# Changing a nanobody against a DUF1508 domain-containing protein

The target is a DUF1508 domain-containing protein: MIEVKKDNKNYYSFIVTAKGGNSILQSVSFPSKKELDATLEKLPPLVSKPSVFERKTGHNGKFHFTLKDQNGKTIGTSKEYTSEAGMENGIVNFRNRIAAIDQS

The starting nanobody, numbered sequentially rather than by an antibody scheme: QLQLVESGGGLVQAGGSMRLSCAASGTLGNGPVGWHRQAPGKQRELVAKIYATVTKYDDSVKGRFTISRDNTKNTVYLQMNSLKVEDTAVYYCAAVSDDPVVPLYWGQGTQVTVSS

A model of the two together, with the target as the first chain:
């Protein structure tokens, strides 16, 4: 599921959630609905490309990934994982969640 | 298990308006929902889709049809204006399952007939 939030400064963001509502990825803030919507529209073709996922290890020993657009700009950041295998499964789950948009 | 029920179809004269409703037994939230139609002797075609805050339309209905959702009623709407005889079809809603193994749920359909 994709949830859209608007803050009190009229900035927009989205959250991609797993079954049960747990966050997979939190987007950056967008200054308008138009920019948020344009980003959402390009997600399904974008996530088919492996290069858009950047894998990171924090100083705390935990793992996360970031989603990049075709220009390398960050679209969003995942939750933290305790293992690389968990993070890789998170990428698979994220990709599958986004691909389902085209099936409706 | 998600169940979808369409309503609001019927007979309308060309140039008229009609609103279809797709009520869900489970929470749709901001999940993807599509309206499709199947005219006699034709394949089912996507008419309009809504996911999160994004809406998309087939070119044949742009400017005439509007998809919207009301999460307080767990319902997605298709407002159809300036109806043409060519819009005559059975209209179906489809929603994407939260489970990637079971990708779609469909309603039973509602008949829309546009007379000249």
């Amino acid at each position: 599921m994709i949830e859209v939030k608007k803050d009190n400064k009229n900035y927009y963001s989205f959250i991609v959630t797993a079954k049960g509502g747990n966050s997979i990825l939190q987007s950056v803030s967008f200054p308008s609905k138009k920019e948020l919507d344009a980003t959402l529209e390009k997600l399904p073709p974008l996530v088919s490309k492996p290069s858009v996922f950047e894998r990171k290890t924090g100083h705390n020993g935990k793992f996360h990934f970031t989603l990049k657009d075709q220009n390398g700009k960050t679209i969003g950041t995942s939750k933290e994982y305790t293992s690389e295998a968990g993070m890789e499964n998170g990428i698979v789950n994220f990709r599958n969640r986004i691909a389902a948009i085209d099936q409706s | 298990q998600l169940q979808l029920v369409e309503s609001g179809g019927g007979l309308v004269q060309a140039g008229g308006s009609m609103r279809l409703s797709c009520a869900a037994s489970g929470t749709l939230g901001n999940g993807p929902v599509g309206w499709h139609r199947q005219a006699p002797g034709k394949q089912r075609e996507l008419v309009a889709k809504i996911y999160a805050t994004v809406t998309k339309y087939d070119d044949s209905v742009k400017g005439r049809f509007t998809i919207s959702r009301d999460n307080t009623k767990n319902t997605v709407y298709l407002q159809m204006n300036s109806l043409k005889v060519e819009d005559t079809a059975v209209y179906y809603c489809a929603a994407v399952s939260d489970d990637p193994v079971v990708p779609l749920y469909w309603g039973q359909g509602t008949q829309v007939t546009v007379s000249s």

All structures and binding effects here are computed, not measured.

## V96L + L104I

Relative to the starting design, is V96L + L104I predicted to bind more tightly or more loosely?

More loosely. In the binder's CDR3, V96 rests against target A100 and S104, and L104 against target Q103 and S104. The mutant has no reliable modelled pose. Both changes preserve hydrophobicity, so shape may be the problem, but neither can be blamed alone.

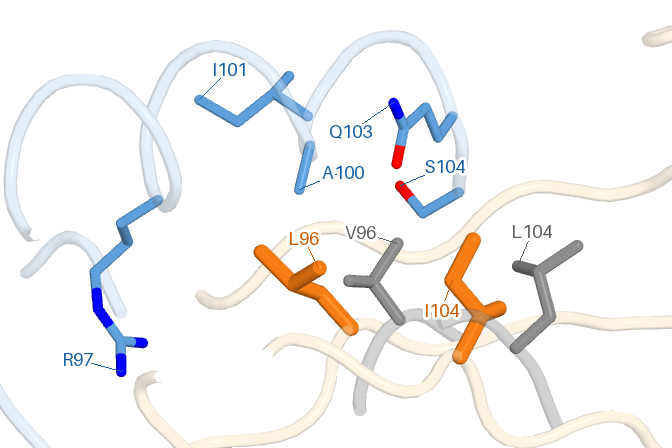
V96L + L104I beside target R97, A100, I101, Q103 and S104, with old side chains gray, new ones orange and target residues blue. These views use one predicted model apiece and draw its polar contacts as dashes; the text counts only contacts that most of the models share.

## V33N

Would V33N be expected to disrupt binding?

Yes, predicted binding weakens. V33 in CDR1 only grazes target S104, yet the asparagine mutant cannot be placed with confidence. So slight a contact explains little; a polar side chain may unsettle the nanobody's own packing.

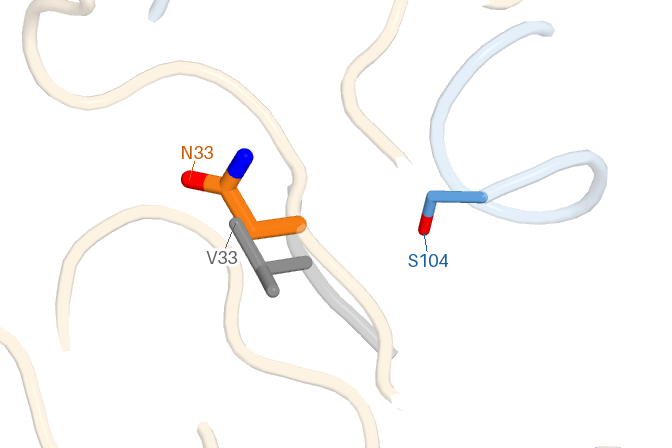
V33N with target S104.

## N30D

What is the predicted effect of N30D on binding?

Negative. N30 in CDR1 lightly brushes target I2, E3 and V4. Aspartate adds a negative charge that E3 might repel, though there is no dependable pose to check this against.

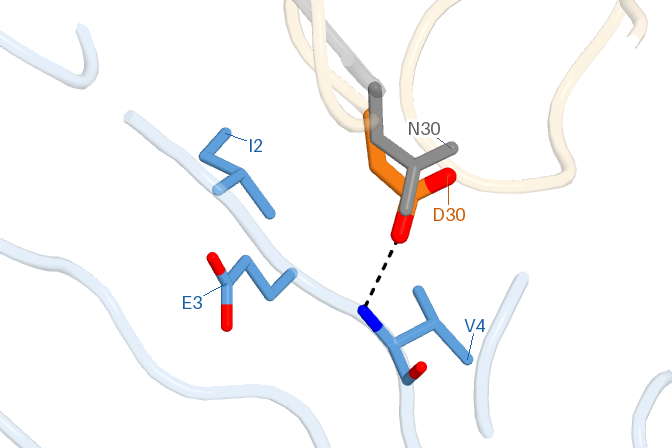
N30D with target I2, E3 and V4.

## V102P + P103R

Does V102P + P103R raise predicted binding?

It does, and this mutant becomes the working design. V102 in CDR3 has no consistent target contact, whereas the new proline lies against N96 and A100 on a target helix. Binder P103 skims target Q103, and its arginine replacement finds no lasting partner. Binder L104 also loses its packing against target Q103 and S104. The new proline contact is a plausible source of the gain, but the pair does not isolate it.

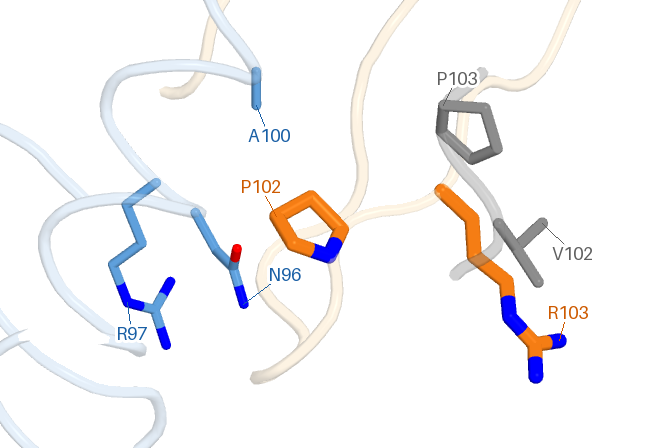
V102P + P103R with target N96, R97 and A100, the old binder laid onto the new pose.

## G34Q + A94Q

True or false: G34Q + A94Q and the working design have about equal predicted affinity?

False; the mutant is predicted to bind far worse. G34 in CDR1 and A94 in CDR3 each make marginal contact with S104, the target's last residue. With glutamines, no convincing complex emerges. One or both long side chains probably lack room.

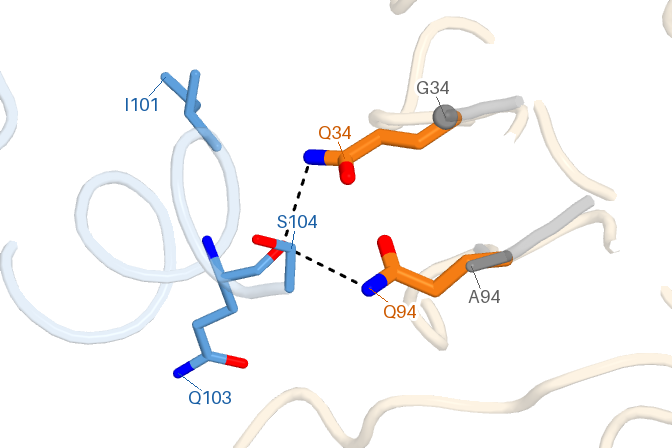
G34Q + A94Q with target I101, Q103 and S104.

## D98E

Is D98E a predicted gain, loss or wash?

A loss. D98 in CDR3 leans on target K19 and forms a salt bridge with target R97. Glutamate keeps the bridge but trades K19 for packing and a backbone hydrogen bond at target M1. Since the charge is unchanged, aspartate's shorter reach seems to suit this site better.

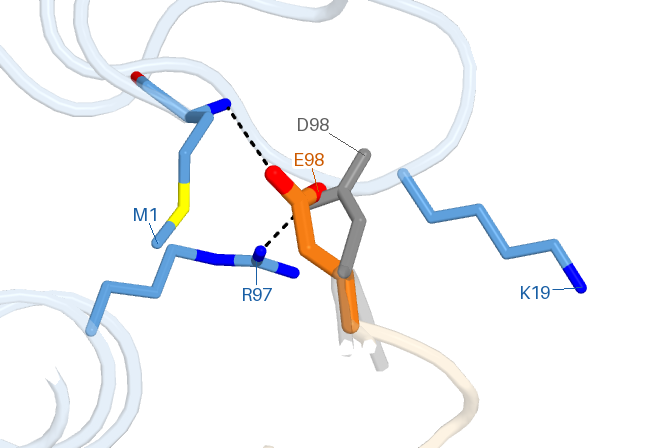
D98E with target M1, K19 and R97.

## L104P

Is the L104P mutant modelled as a tighter or a looser binder than the working design?

Tighter, and the change is kept. L104 in CDR3 by now only brushes target Q103 and S104, while proline settles against Q103. Target S104 also gains packing from binder H36 and A94, and a hydrogen bond to its backbone from binder K49. The compact, rigid ring may let the target's tail sit closer.

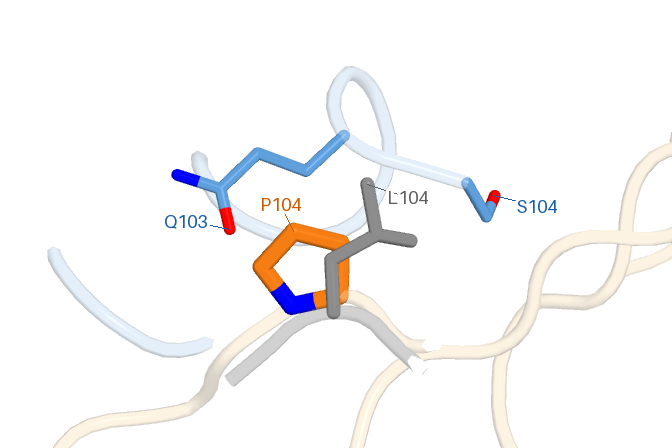
L104P with target Q103 and S104.

## V96Q

Would V96Q disrupt predicted binding?

Yes, severely. Like valine, glutamine at this CDR3 position contacts target A100, Q103 and S104, and it adds a hydrogen bond to the Q103 backbone. Other gains include a salt bridge from binder K49 to target D102. However, target S104 loses its K49 hydrogen bond and A94 packing, and binder T53 loses its backbone bond to target K33. Burying a larger, polar group may cost more than the new contacts repay.

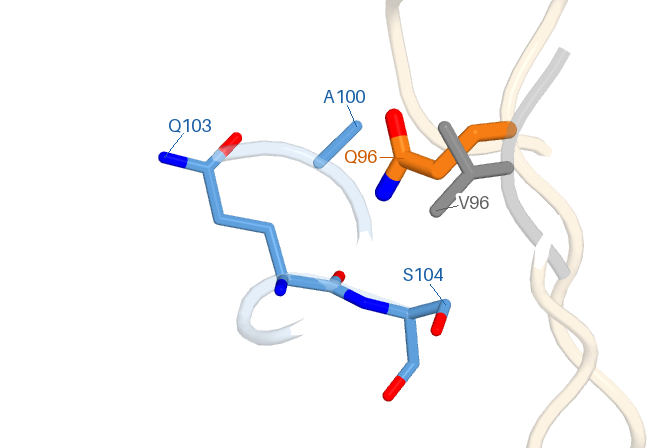
V96Q with target A100, Q103 and S104.

## T53I

What is the computed effect of T53I on binding?

Strongly negative. T53 in CDR2 sits against target V4 and K33, with a backbone hydrogen bond to K33 and a hydrogen bond to target D37. Isoleucine extends the packing to target L36 but makes neither bond, and binder V54 loses contact with target E41. Extra hydrophobic surface appears a poor substitute for a hydroxyl that can pair with D37.

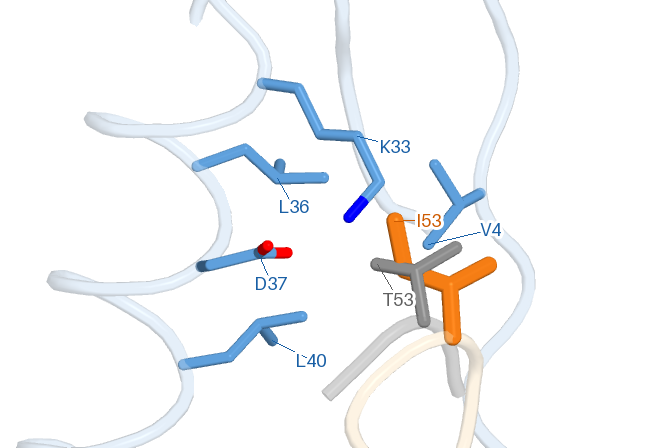
T53I with target V4, K33, L36, D37 and L40.

## P102A

Does P102A raise the expected affinity?

It doesn't; it lowers it. P102 in CDR3 covers target N96, R97 and A100, while alanine scarcely reaches A100 and Q103. Elsewhere, binder N30 gains a hydrogen bond to target E3, and binder T53 loses its backbone bond to target K33. Proline probably supplies both packing surface and loop stiffness.

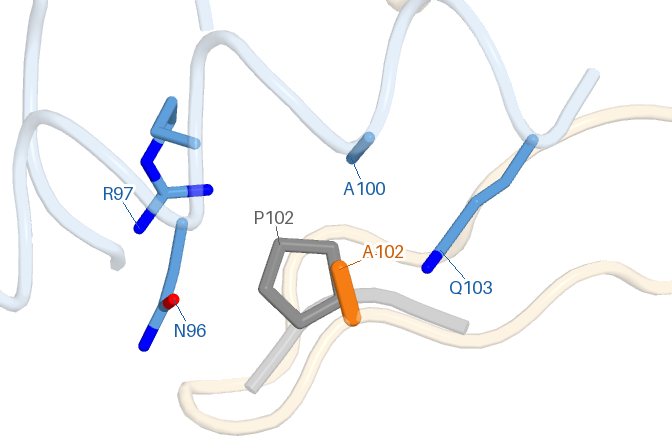
P102A with target N96, R97, A100 and Q103.

## P32L + A95L

P32L + A95L leaves predicted binding about the same: true or false?

False; it is predicted to be much weaker. P32 in CDR1 lies on the hydrophobic target I101, and A95 in CDR3 just reaches target S104. The mutant yields no trustworthy pose. Added bulk or lost proline rigidity could be responsible, and the changes cannot be judged separately.

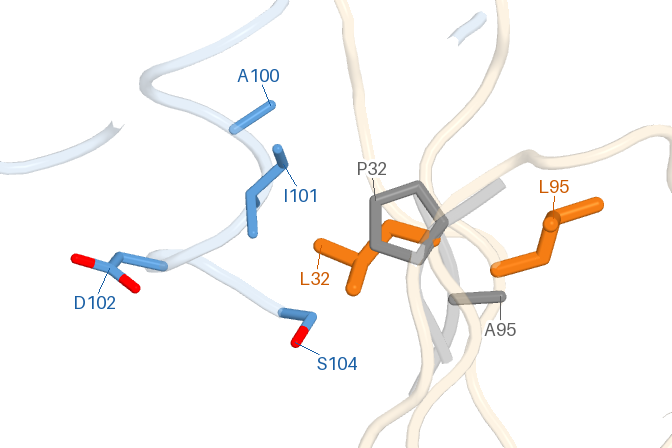
P32L + A95L with target A100, I101, D102 and S104.

## T53A + D98E

A quick check on T53A + D98E: computed gain, loss or wash?

A large loss. Alanine in CDR2 gives up threonine's hydrogen bonds and only grazes target K33 and D37. Glutamate in CDR3 keeps the salt bridge to target R97 but loses aspartate's packing against target M1 and K19. Binder P102 also slips off target N96 and A100, and binder K49 loses its bond to target S104. D98E is already unfavorable alone in an earlier design, and removing the hydroxyl plausibly adds to the damage.

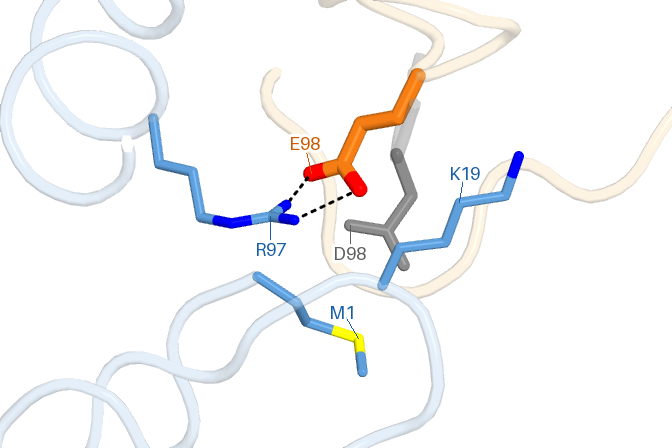
D98E with target M1, K19 and R97.

## T53H + P102S

Compared with the working design, is T53H + P102S expected to be tighter or looser?

Far looser. Histidine in CDR2 still meets target V4 and K33 but lacks threonine's hydrogen bonds. Serine in CDR3 replaces proline's fit against the target helix with glancing contacts at A100 and Q103. Binder H36, K49 and P104 also lose contacts with the target's tail. Both positions suffer under other substitutions, so both may contribute here.

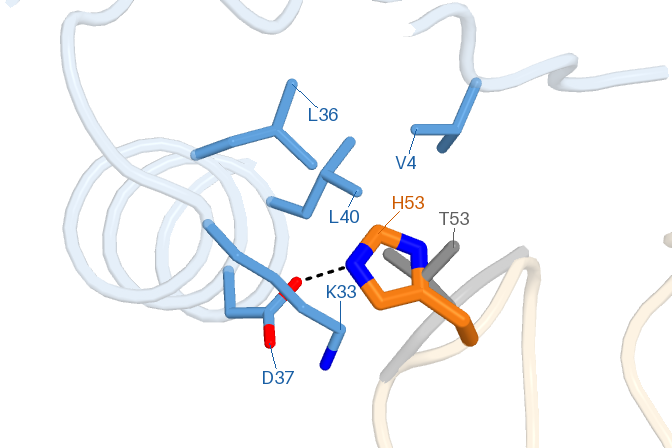
T53H with target V4, K33, L36, D37 and L40.

## P104F

Is P104F predicted to disrupt binding?

Yes, badly. Phenylalanine in CDR3 keeps proline's contact with target Q103 and adds A100, while binder K49 gains a hydrogen bond to the target D102 backbone. But binder H36 and A94 no longer pack against target S104, nor binder V96 against Q103. As with the original leucine, a bulkier residue seems to keep the tail from seating well.

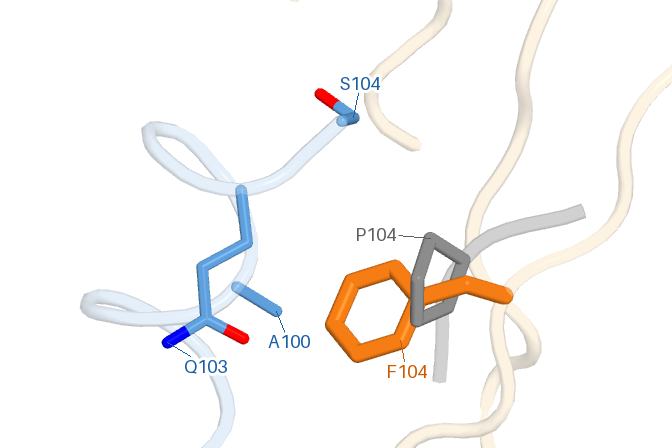
P104F with target A100, Q103 and S104.

## A94L + D99T

In brief, what effect does A94L + D99T have on modelled binding?

A very negative one. Both changes lie in CDR3. Leucine retains alanine's contact with target S104, while threonine exchanges the salt bridge from D99 to target K19 for a backbone hydrogen bond with target R97. Binder P32 gains packing, but binder H36 and K49 lose contacts with S104, and P102 with R97. Crowding at the tail, the lost charge pair, or both could explain the drop.

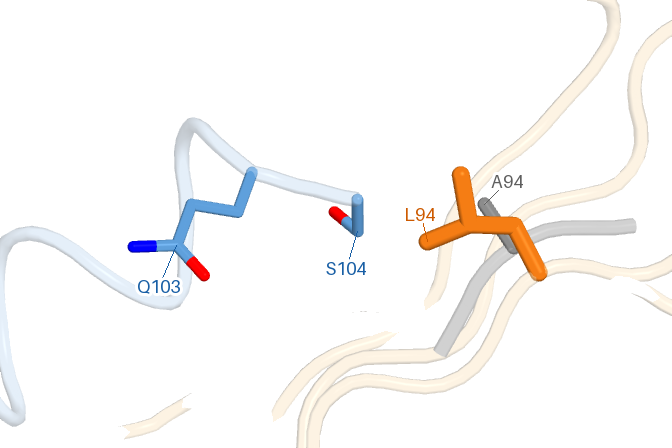
A94L with target Q103 and S104.

## A52V

Does A52V strengthen computed binding?

It doesn't; it weakens it. A52 in CDR2 touches target I2, and valine also reaches target V4 and L40. Binder Y51 gains a hydrogen bond to the L40 backbone, while binder K49 loses its bond to target S104. These contacts do not clearly explain the result, though a larger residue might shift the binder away from the tail.

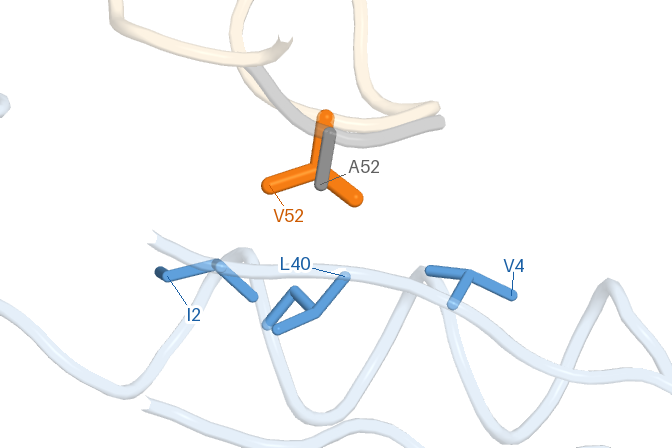
A52V with target I2, V4 and L40.

## A95S

True or false: A95S and the working design are predicted to bind about equally?

False; the mutant is predicted to bind better and becomes the working design. In CDR3, serine only skims target S104, just as alanine does. Binder P32 gains packing against S104, and binder T53 loses its backbone bond to target K33. Serine's own contacts do not account for the gain, which may come indirectly through loop shape.

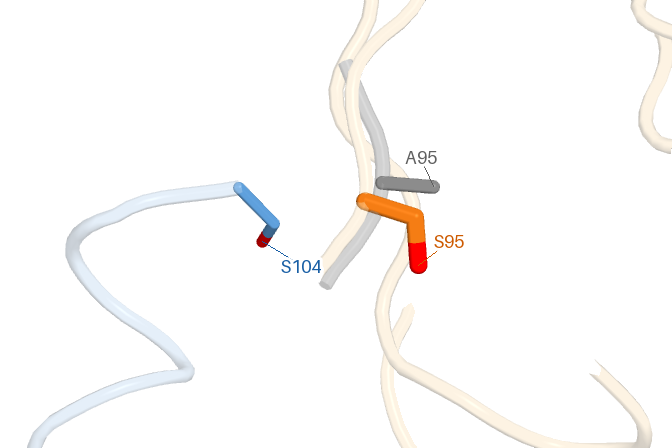
A95S with target S104.

## V96L

Is V96L on its own a predicted gain, loss or wash?

A loss. Valine and leucine at this CDR3 position both contact target A100, Q103 and S104, so their partners offer no explanation. Together with V96Q, the result suggests that the site prefers valine's short, branched shape to a longer side chain.

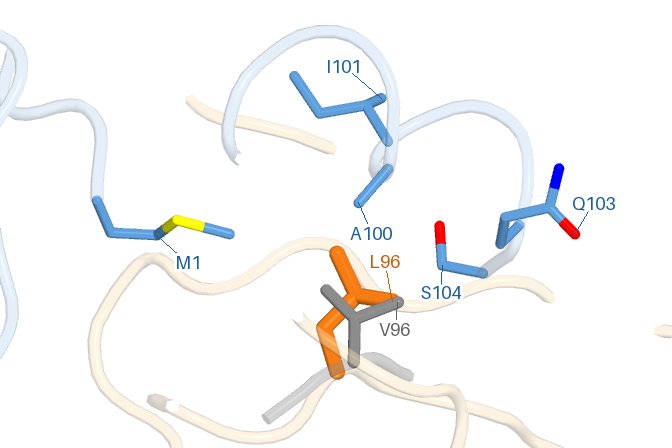
V96L with target M1, A100, I101, Q103 and S104.

## The resulting design

The best design carries V102P + P103R + L104P + A95S. Its interface is confidently modelled, and it is predicted to bind far better than the starting nanobody.

Its sequence: QLQLVESGGGLVQAGGSMRLSCAASGTLGNGPVGWHRQAPGKQRELVAKIYATVTKYDDSVKGRFTISRDNTKNTVYLQMNSLKVEDTAVYYCASVSDDPVPRPYWGQGTQVTVSS

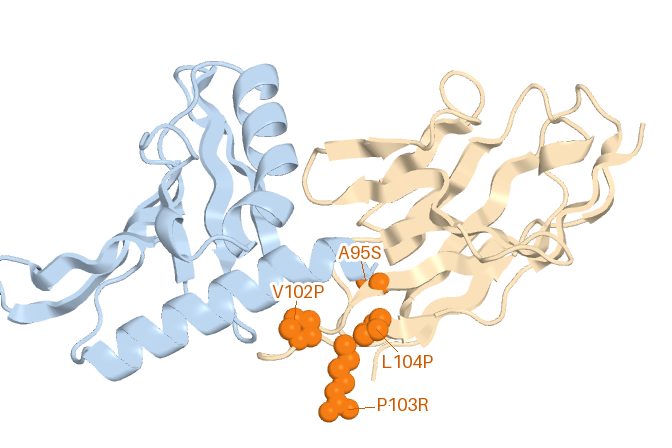
The whole final complex, with the target pale blue, the binder pale orange and side chains that differ from the start as orange spheres.

## What this target wants from a binder

The predictions favor compact side chains against the target's last helix and tail. Binder P102 fits target N96, R97 and A100, binder P104 meets Q103, and binder V96 spans A100, Q103 and S104. Binder P32 and Y51 cover target I101, while H36 and K49 hydrogen-bond to the tail's backbone. Nearby, small residues are favored: alanine at binder position 94 and serine at 95.

Polar partners appear to matter too. The predictions favor threonine at binder position 53, bonded to target D37 and flanked by A52 and V54, and aspartates at 98 and 99, paired with target R97 and K19.

They disfavor added bulk at binder positions 52, 96 and 104, replacing T53 or P102, lengthening D98, and introducing aspartate at 30 or asparagine at 33. Several mutants add contacts yet lose predicted affinity, so preserving the fit around the target's tail looks more useful than simply touching more of its surface.